Sequence changes in a nanobody designed against 2-keto-4-pentenoate hydratase

The target was 2-keto-4-pentenoate hydratase from Actinophytocola, possibly a single domain of the enzyme. The site consisted mainly of loops, with a few strand residues.

Target sequence: MTAARFSPGALVEGPAAASIAFVLGSDVDGGTVWDVLAATRALCPVIVTGDRHVLGSPVPVPPVDLRLLGVVLERGGEVVATAAGAAQGHPAAAVAALGPLRAGEIVVTGPLASVGEVRSGDVLVASVGRLGSVEAAVV

Starting nanobody (VHH): EVQLVESGGGVVQPGGSLRLSCVASRIDVSLNFMAWYRQTPGNQRDWLATIENDGRTSYADSVKGRFTVSRDNAKNTVYLQMNSLRPEDTALYYCRDYFGGYWGQGTLVTVSS

In silico complex, binder last:
Amino acid sequence: MTAARFSPGALVEGPAAASIAFVLGSDVDGGTVWDVLAATRALCPVIVTGDRHVLGSPVPVPPVDLRLLGVVLERGGEVVATAAGAAQGHPAAAVAALGPLRAGEIVVTGPLASVGEVRSGDVLVASVGRLGSVEAAVV
Amino acid sequence: EVQLVESGGGVVQPGGSLRLSCVASRIDVSLNFMAWYRQTPGNQRDWLATIENDGRTSYADSVKGRFTVSRDNAKNTVYLQMNSLRPEDTALYYCRDYFGGYWGQGTLVTVSS
Repeated sequence: MTAARFSPGALVEGPAAASIAFVLGSDVDGGTVWDVLAATRALCPVIVTGDRHVLGSPVPVPPVDLRLLGVVLERGGEVVATAAGAAQGHPAAAVAALGPLRAGEIVVTGPLASVGEVRSGDVLVASVGRLGSVEAAVV
Repeated sequence: EVQLVESGGGVVQPGGSLRLSCVASRIDVSLNFMAWYRQTPGNQRDWLATIENDGRTSYADSVKGRFTVSRDNAKNTVYLQMNSLRPEDTALYYCRDYFGGYWGQGTLVTVSS
């Protein structure tokens, strides 16, 4: 599973996921989880379809193990997927593996909780413990 | 960097069949959601089919029952079997690492008599 640089856009039909975004406050030159966490200014819950990301409001990095955060994806008010922050290993490890990163960049983890199909008109909510939620409709 | 290379496109008569292949490198198709899209001139790319990391598959209504996505993990390759082809299936077909955002270069399918 690979992390991706933030690419904003309207949600589209197909698979969908809840993920976590890392908002970097400083450059990252090393490839460790600790380097990424030290450089991260904020985290966001994210809804993902394809290369389209919708971010929730940024939240300061909570003083908890990110692997243990609960992740919930809802469609039309119904829970369709759940995961832990550790679904793909440490979420910051995926960010670290992306390579050199600059302050101000936003990086989205690979899918944590995912569903195989969403359709135009579906309303999705991604919720992540300690980080809140984000809602958007599929176009 | 991730590379996706599609092949198997060509010219086929209506009602015919083609099998497209997508060979991936630097990404493991068994650990990712892999998808097929197509694009006609002047239009956005349309999602067609997805194979999930656990092997579950999903299809757009326009191709359900006619197209089948599958994969061979040992060859790191994703396939799209296209049956009962129609002139409106004429398009450039793309393979994609769905959540990573990487695209192949596309392979052209033309359905005409």

Numbering runs sequentially along each chain, not by an antibody scheme. All structures and shifts in binding were computed, not measured. Each design was made from, and compared with, the best so far, termed the reference. The starting nanobody had no reliable pose on the target.

1. Carrying p.Phe33His in CDR1 and p.Arg96Leu and p.Asp97Ser in CDR3, the binder was predicted to attach less firmly. Two charges were removed, but the pose stayed uncertain, so contacts offered no explanation.

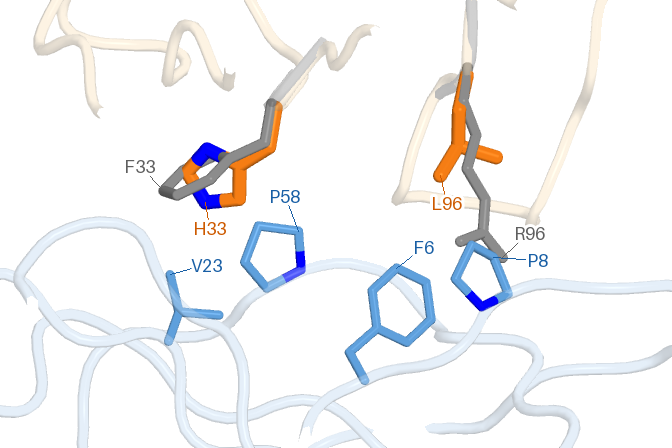
Changes p.Phe33His and p.Arg96Leu (old side chains gray, new orange), with the old binder superposed on the new pose and target Phe6, Pro8, Val23 and Pro58 in blue. Each close-up shows one of several predicted models, with close polar atoms joined by dashes; only those that persist from model to model count as bonds in the text.

2. Changes p.Asn32Val (CDR1), p.Ser58Met (CDR2) and p.Tyr98Glu (CDR3) were evaluated, and modelled binding was weaker than the reference's. Two polar side chains became hydrophobic and an aromatic one acidic, without yielding an interpretable pose.

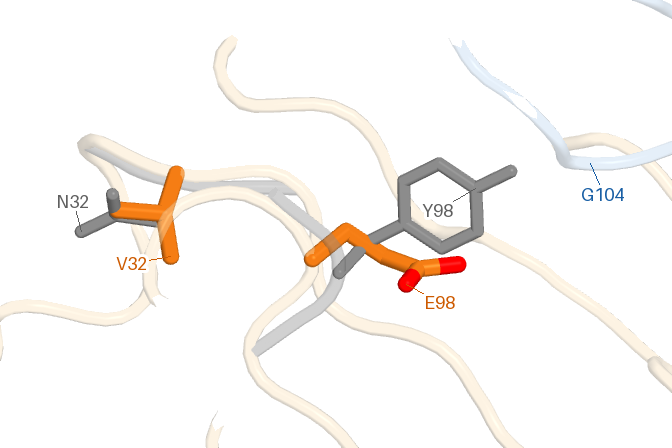
Changes p.Tyr98Glu and p.Asn32Val with target Gly104, the old binder superposed on the new pose.

3. Carrying p.Phe33Gly with the CDR2 changes p.Thr50Ile and p.Glu52Ser, the binder was computed to bind worse than the reference. It again could not be placed reliably, leaving the cause open.

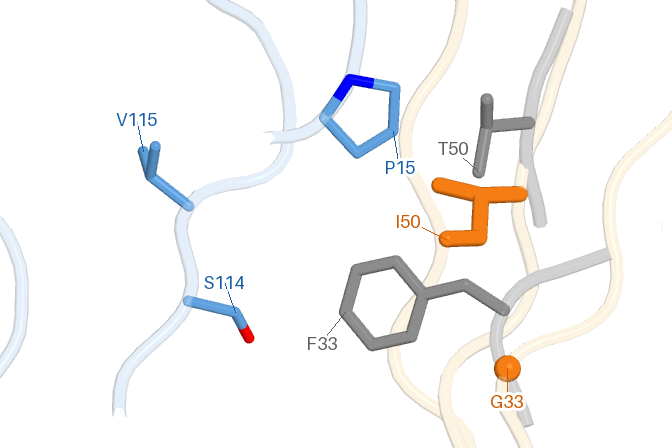
Changes p.Thr50Ile and p.Phe33Gly with target Pro15, Ser114 and Val115.

4. With p.Leu31Val (CDR1), p.Glu52Asp and p.Asp97Gly, the binder was expected to bind less tightly. All three residues became smaller, but no dependable contacts emerged. The starting nanobody remained the reference.

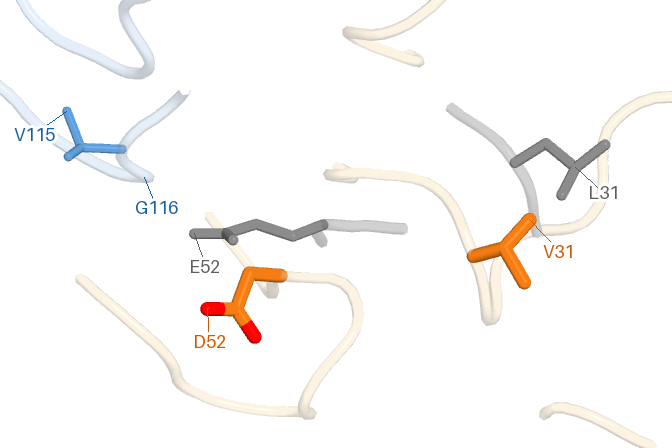
Changes p.Glu52Asp and p.Leu31Val with target Val115 and Gly116.

5. Carrying p.Tyr98Val, the binder was predicted to attach far more firmly and became the reference. A defined pose appeared, with Val98 resting against target Pro15. A compact hydrophobic side chain plausibly suited the proline ring better than bulky tyrosine or the charged glutamate of design 2.

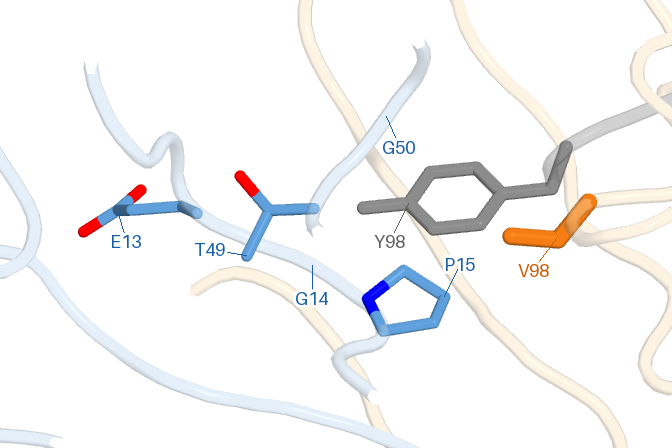
Change p.Tyr98Val with target Glu13, Gly14, Pro15, Thr49 and Gly50.

6. Evaluation of p.Phe33Met, p.Glu52His and p.Gly100Tyr (CDR3) gave far weaker modelled binding. In the reference, Phe33 lay against target Ser114, Val115 and Gly116, Glu52 hydrogen-bonded to the target Gly116 backbone, and Gly100 grazed target Thr2. The pose now became uncertain, and no single change could be blamed.

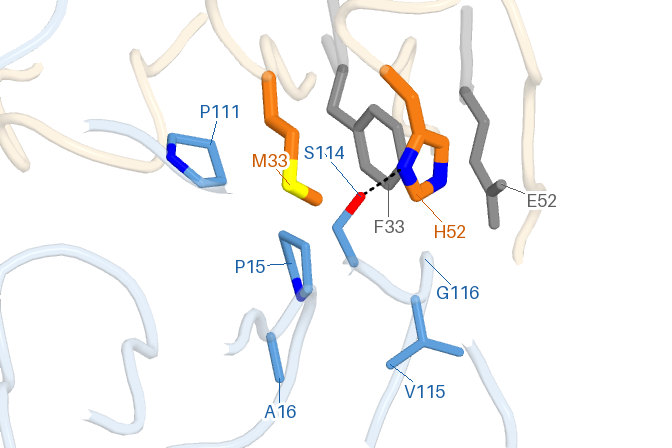
Changes p.Phe33Met and p.Glu52His with target Pro15, Ser114, Val115 and Gly116.

7. Carrying p.Ser58Leu, the binder was computed to bind worse than the reference. Serine had hydrogen-bonded to target Glu117, whereas leucine only packed against that residue and Gly116. Losing the hydroxyl, along with some packing on target Pro15 and Ser114, apparently outweighed new CDR3 hydrogen bonds.

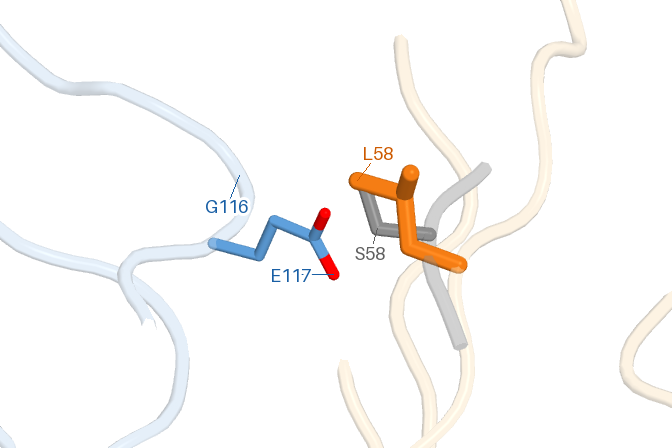
Change p.Ser58Leu with target Gly116 and Glu117.

8. With p.Thr50Tyr, p.Glu52Ile and p.Ser58Met, the binder was expected to bind far less tightly. Thr50 and Glu52 had hydrogen-bonded to the target Gly116 backbone, and Ser58 to target Glu117. Replacing this polar CDR2 surface with bulkier or nonpolar groups may explain why no reliable pose remained.

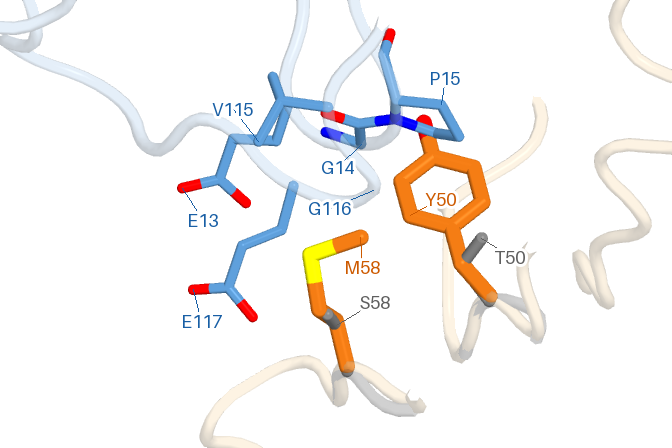
Changes p.Thr50Tyr and p.Ser58Met, superposed on the earlier pose, with target Pro15, Gly116 and Glu117.

9. Carrying p.Phe33Gln with the CDR3 changes p.Phe99Tyr and p.Gly101Arg, the binder was predicted to attach far less firmly. Phe99 had covered a largely nonpolar target patch including Pro15, Ala16, Val48 and Pro111, while Gly101 had no persistent partner. Added polarity at 33 and 99 may have disturbed packing, but the new pose was too uncertain to tell.

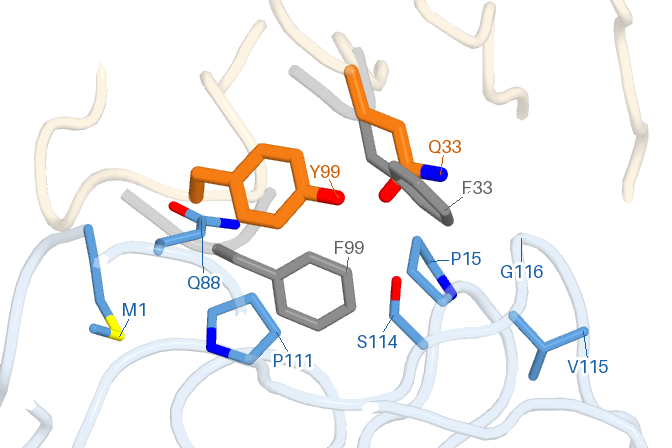
Changes p.Phe99Tyr and p.Phe33Gln with target Pro15, Pro111, Ser114 and Val115.

10. Changes p.Phe33Met, p.Tyr59Leu (CDR2) and p.Phe99Leu were evaluated, and modelled binding was stronger, so all were carried forward. Met33 kept phenylalanine's contacts and also reached target Pro15, which binder Thr50 stopped touching. Leu59 retained a backbone hydrogen bond to target Arg119, and Leu99 settled on a smaller patch, target Met1 and Pro111. Aliphatic side chains may have fitted better than rings, although no change was isolated.

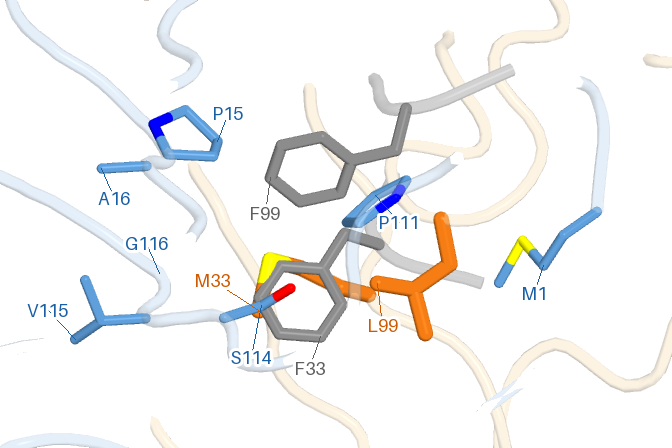
Changes p.Phe99Leu and p.Phe33Met with target Met1, Pro15, Pro111 and Val115.

11. Carrying p.Ser58Arg, the binder was computed to bind far worse than the reference. A salt bridge replaced serine's hydrogen bond to target Glu117, but Met33 lost its packing against target Ser114, as did Thr50 and Glu52 against target Gly116. As with leucine, a larger side chain seemed to unsettle its neighbours, despite contacts gained elsewhere.

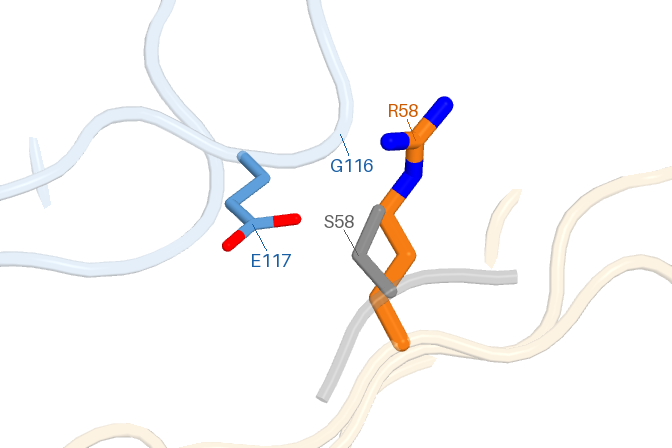
Change p.Ser58Arg with target Gly116 and Glu117.

12. With p.Arg96Gly, the binder was expected to bind less tightly. Arginine's salt bridge to target Asp51 disappeared, glycine made no lasting contact, and binder Val98 shifted from target Pro15 to Gly50. Both the lost pairing and a looser CDR3 could have contributed.

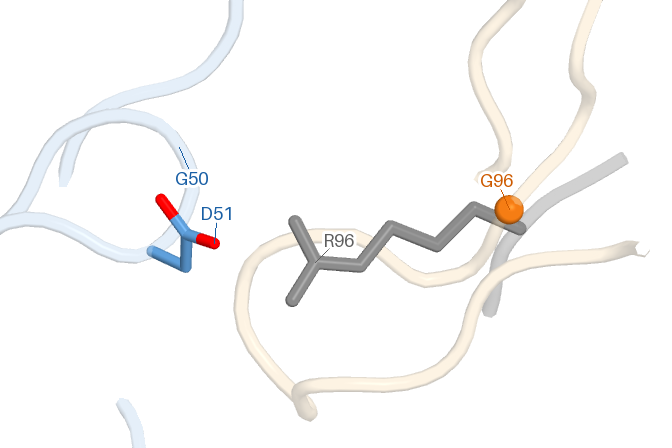
Change p.Arg96Gly with target Gly50 and Asp51.

13. Carrying p.Ser58Arg, p.Leu59Tyr and p.Leu99Ile, the binder was predicted to attach far less firmly. Arg58 again paired with target Glu117, and Tyr59 kept the backbone bond. Residue 99 exchanged its packing for a backbone hydrogen bond to target Gln88, while binder Arg45 displaced Arg96 as the partner of target Asp51. Design 11 suggested that Arg58 alone could account for the decline.

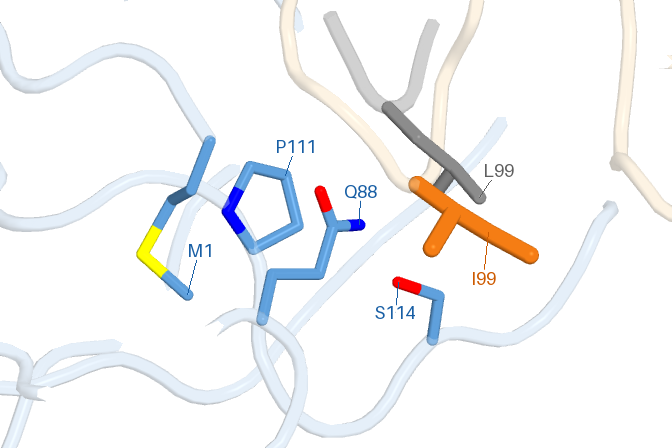
Change p.Leu99Ile with target Met1, Gln88, Pro111 and Ser114.

14. Evaluation of p.Glu52Asp gave far weaker modelled binding. Glutamate had packed against target Gly116 and hydrogen-bonded to its backbone, whereas aspartate held no stable contact. With the same charge but one methylene fewer, it probably could not reach.

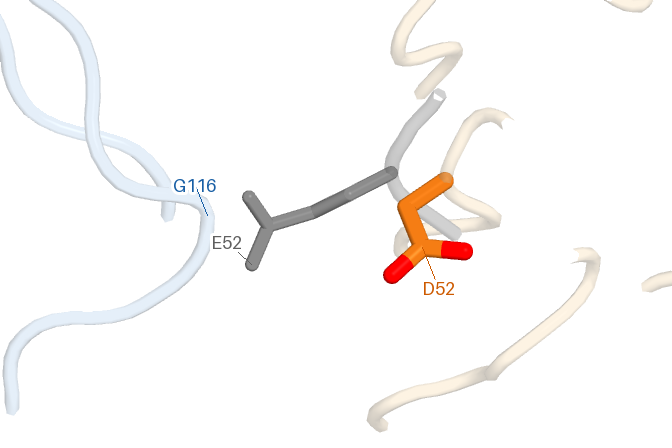
Change p.Glu52Asp with target Gly116.

15. Carrying p.Leu59Met, p.Arg96Ser and p.Leu99Met, the binder was computed to bind far worse than the reference. Met59 kept the backbone bond, and Met99 stayed on target Pro111 while trading target Met1 for Ser114. Ser96 lost the salt bridge to target Asp51, a likely contributor given design 12.

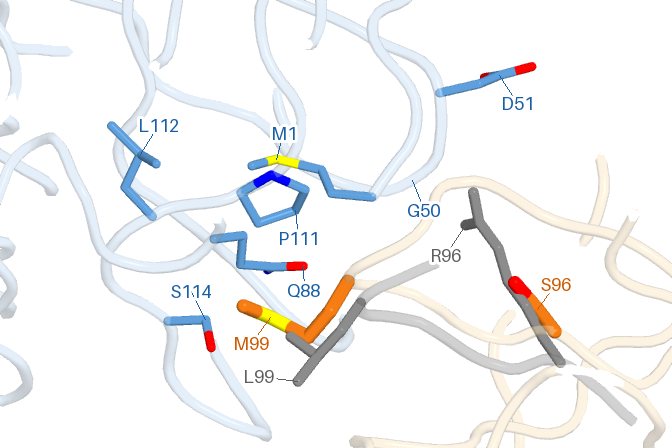
Changes p.Leu99Met and p.Arg96Ser with target Met1, Asp51, Pro111 and Ser114.

16. With p.Thr50Val, p.Leu59Phe and p.Gly100Leu, the binder was expected to bind more tightly, and all three were kept. Gly100 had only brushed target Met1 and Thr2; Leu100 packed against target Gln88 and made backbone hydrogen bonds to it and Thr2. Phe59 kept the bond to target Arg119, and framework Tyr37 and Gln44 gained contacts. Together, the gains apparently outweighed losses that included Thr50's hydrogen bond to target Gly116, Glu52's packing there and Arg96's salt bridge.

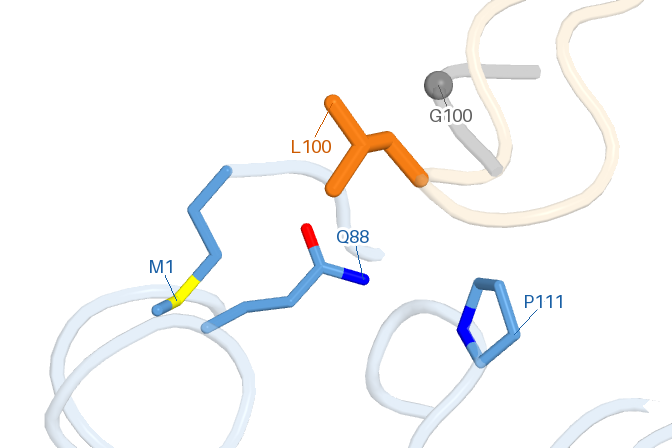
Change p.Gly100Leu with target Met1, Gln88 and Pro111.

Design 16 was the best overall, with a confidently modelled interface and far better predicted binding than the start. Its net changes were p.Phe33Met, p.Thr50Val, p.Tyr59Phe, p.Tyr98Val, p.Phe99Leu and p.Gly100Leu.

Final sequence: EVQLVESGGGVVQPGGSLRLSCVASRIDVSLNMMAWYRQTPGNQRDWLAVIENDGRTSFADSVKGRFTVSRDNAKNTVYLQMNSLRPEDTALYYCRDVLLGYWGQGTLVTVSS

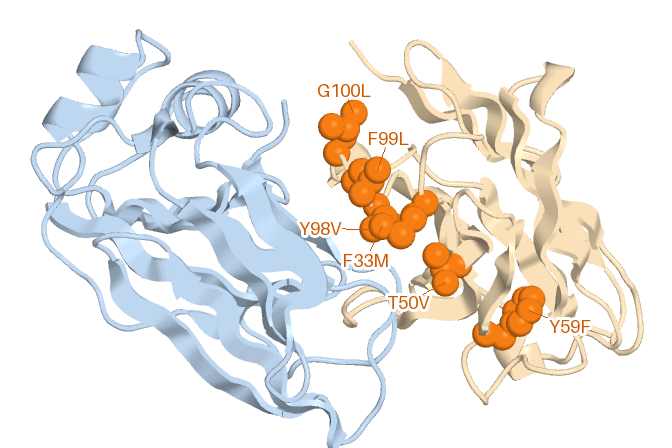
The final complex, with the target pale blue, the binder pale orange and side chains differing from the start as orange spheres.

The predictions favored a compact hydrophobic residue at binder position 98, against target Pro15, and small, polar serine at 58, bonded to target Glu117. They also favored, though only within combined changes, Met33 against target Val115 and Gly116, Leu100 against target Gln88, Val50 and Leu99. Position 59 bonded to target Arg119 through its backbone, with either aromatic or aliphatic side chains.

The binder's framework carried much of the final interface, although it was never varied. Polar Gln44, Arg45 and Asp46 engaged the target's Asp51–Arg52 segment, Trp47 covered target Glu13 to Pro15, and Tyr37 and Trp103 lay against target Gly50.

The predictions disfavored enlarging binder Ser58, even to gain a salt bridge, and shortening Glu52 or Arg96. Those last two preferences came from earlier references: in the final model, Glu52 was no longer a main contact, and Arg96 instead hydrogen-bonded to the target Gly50 backbone.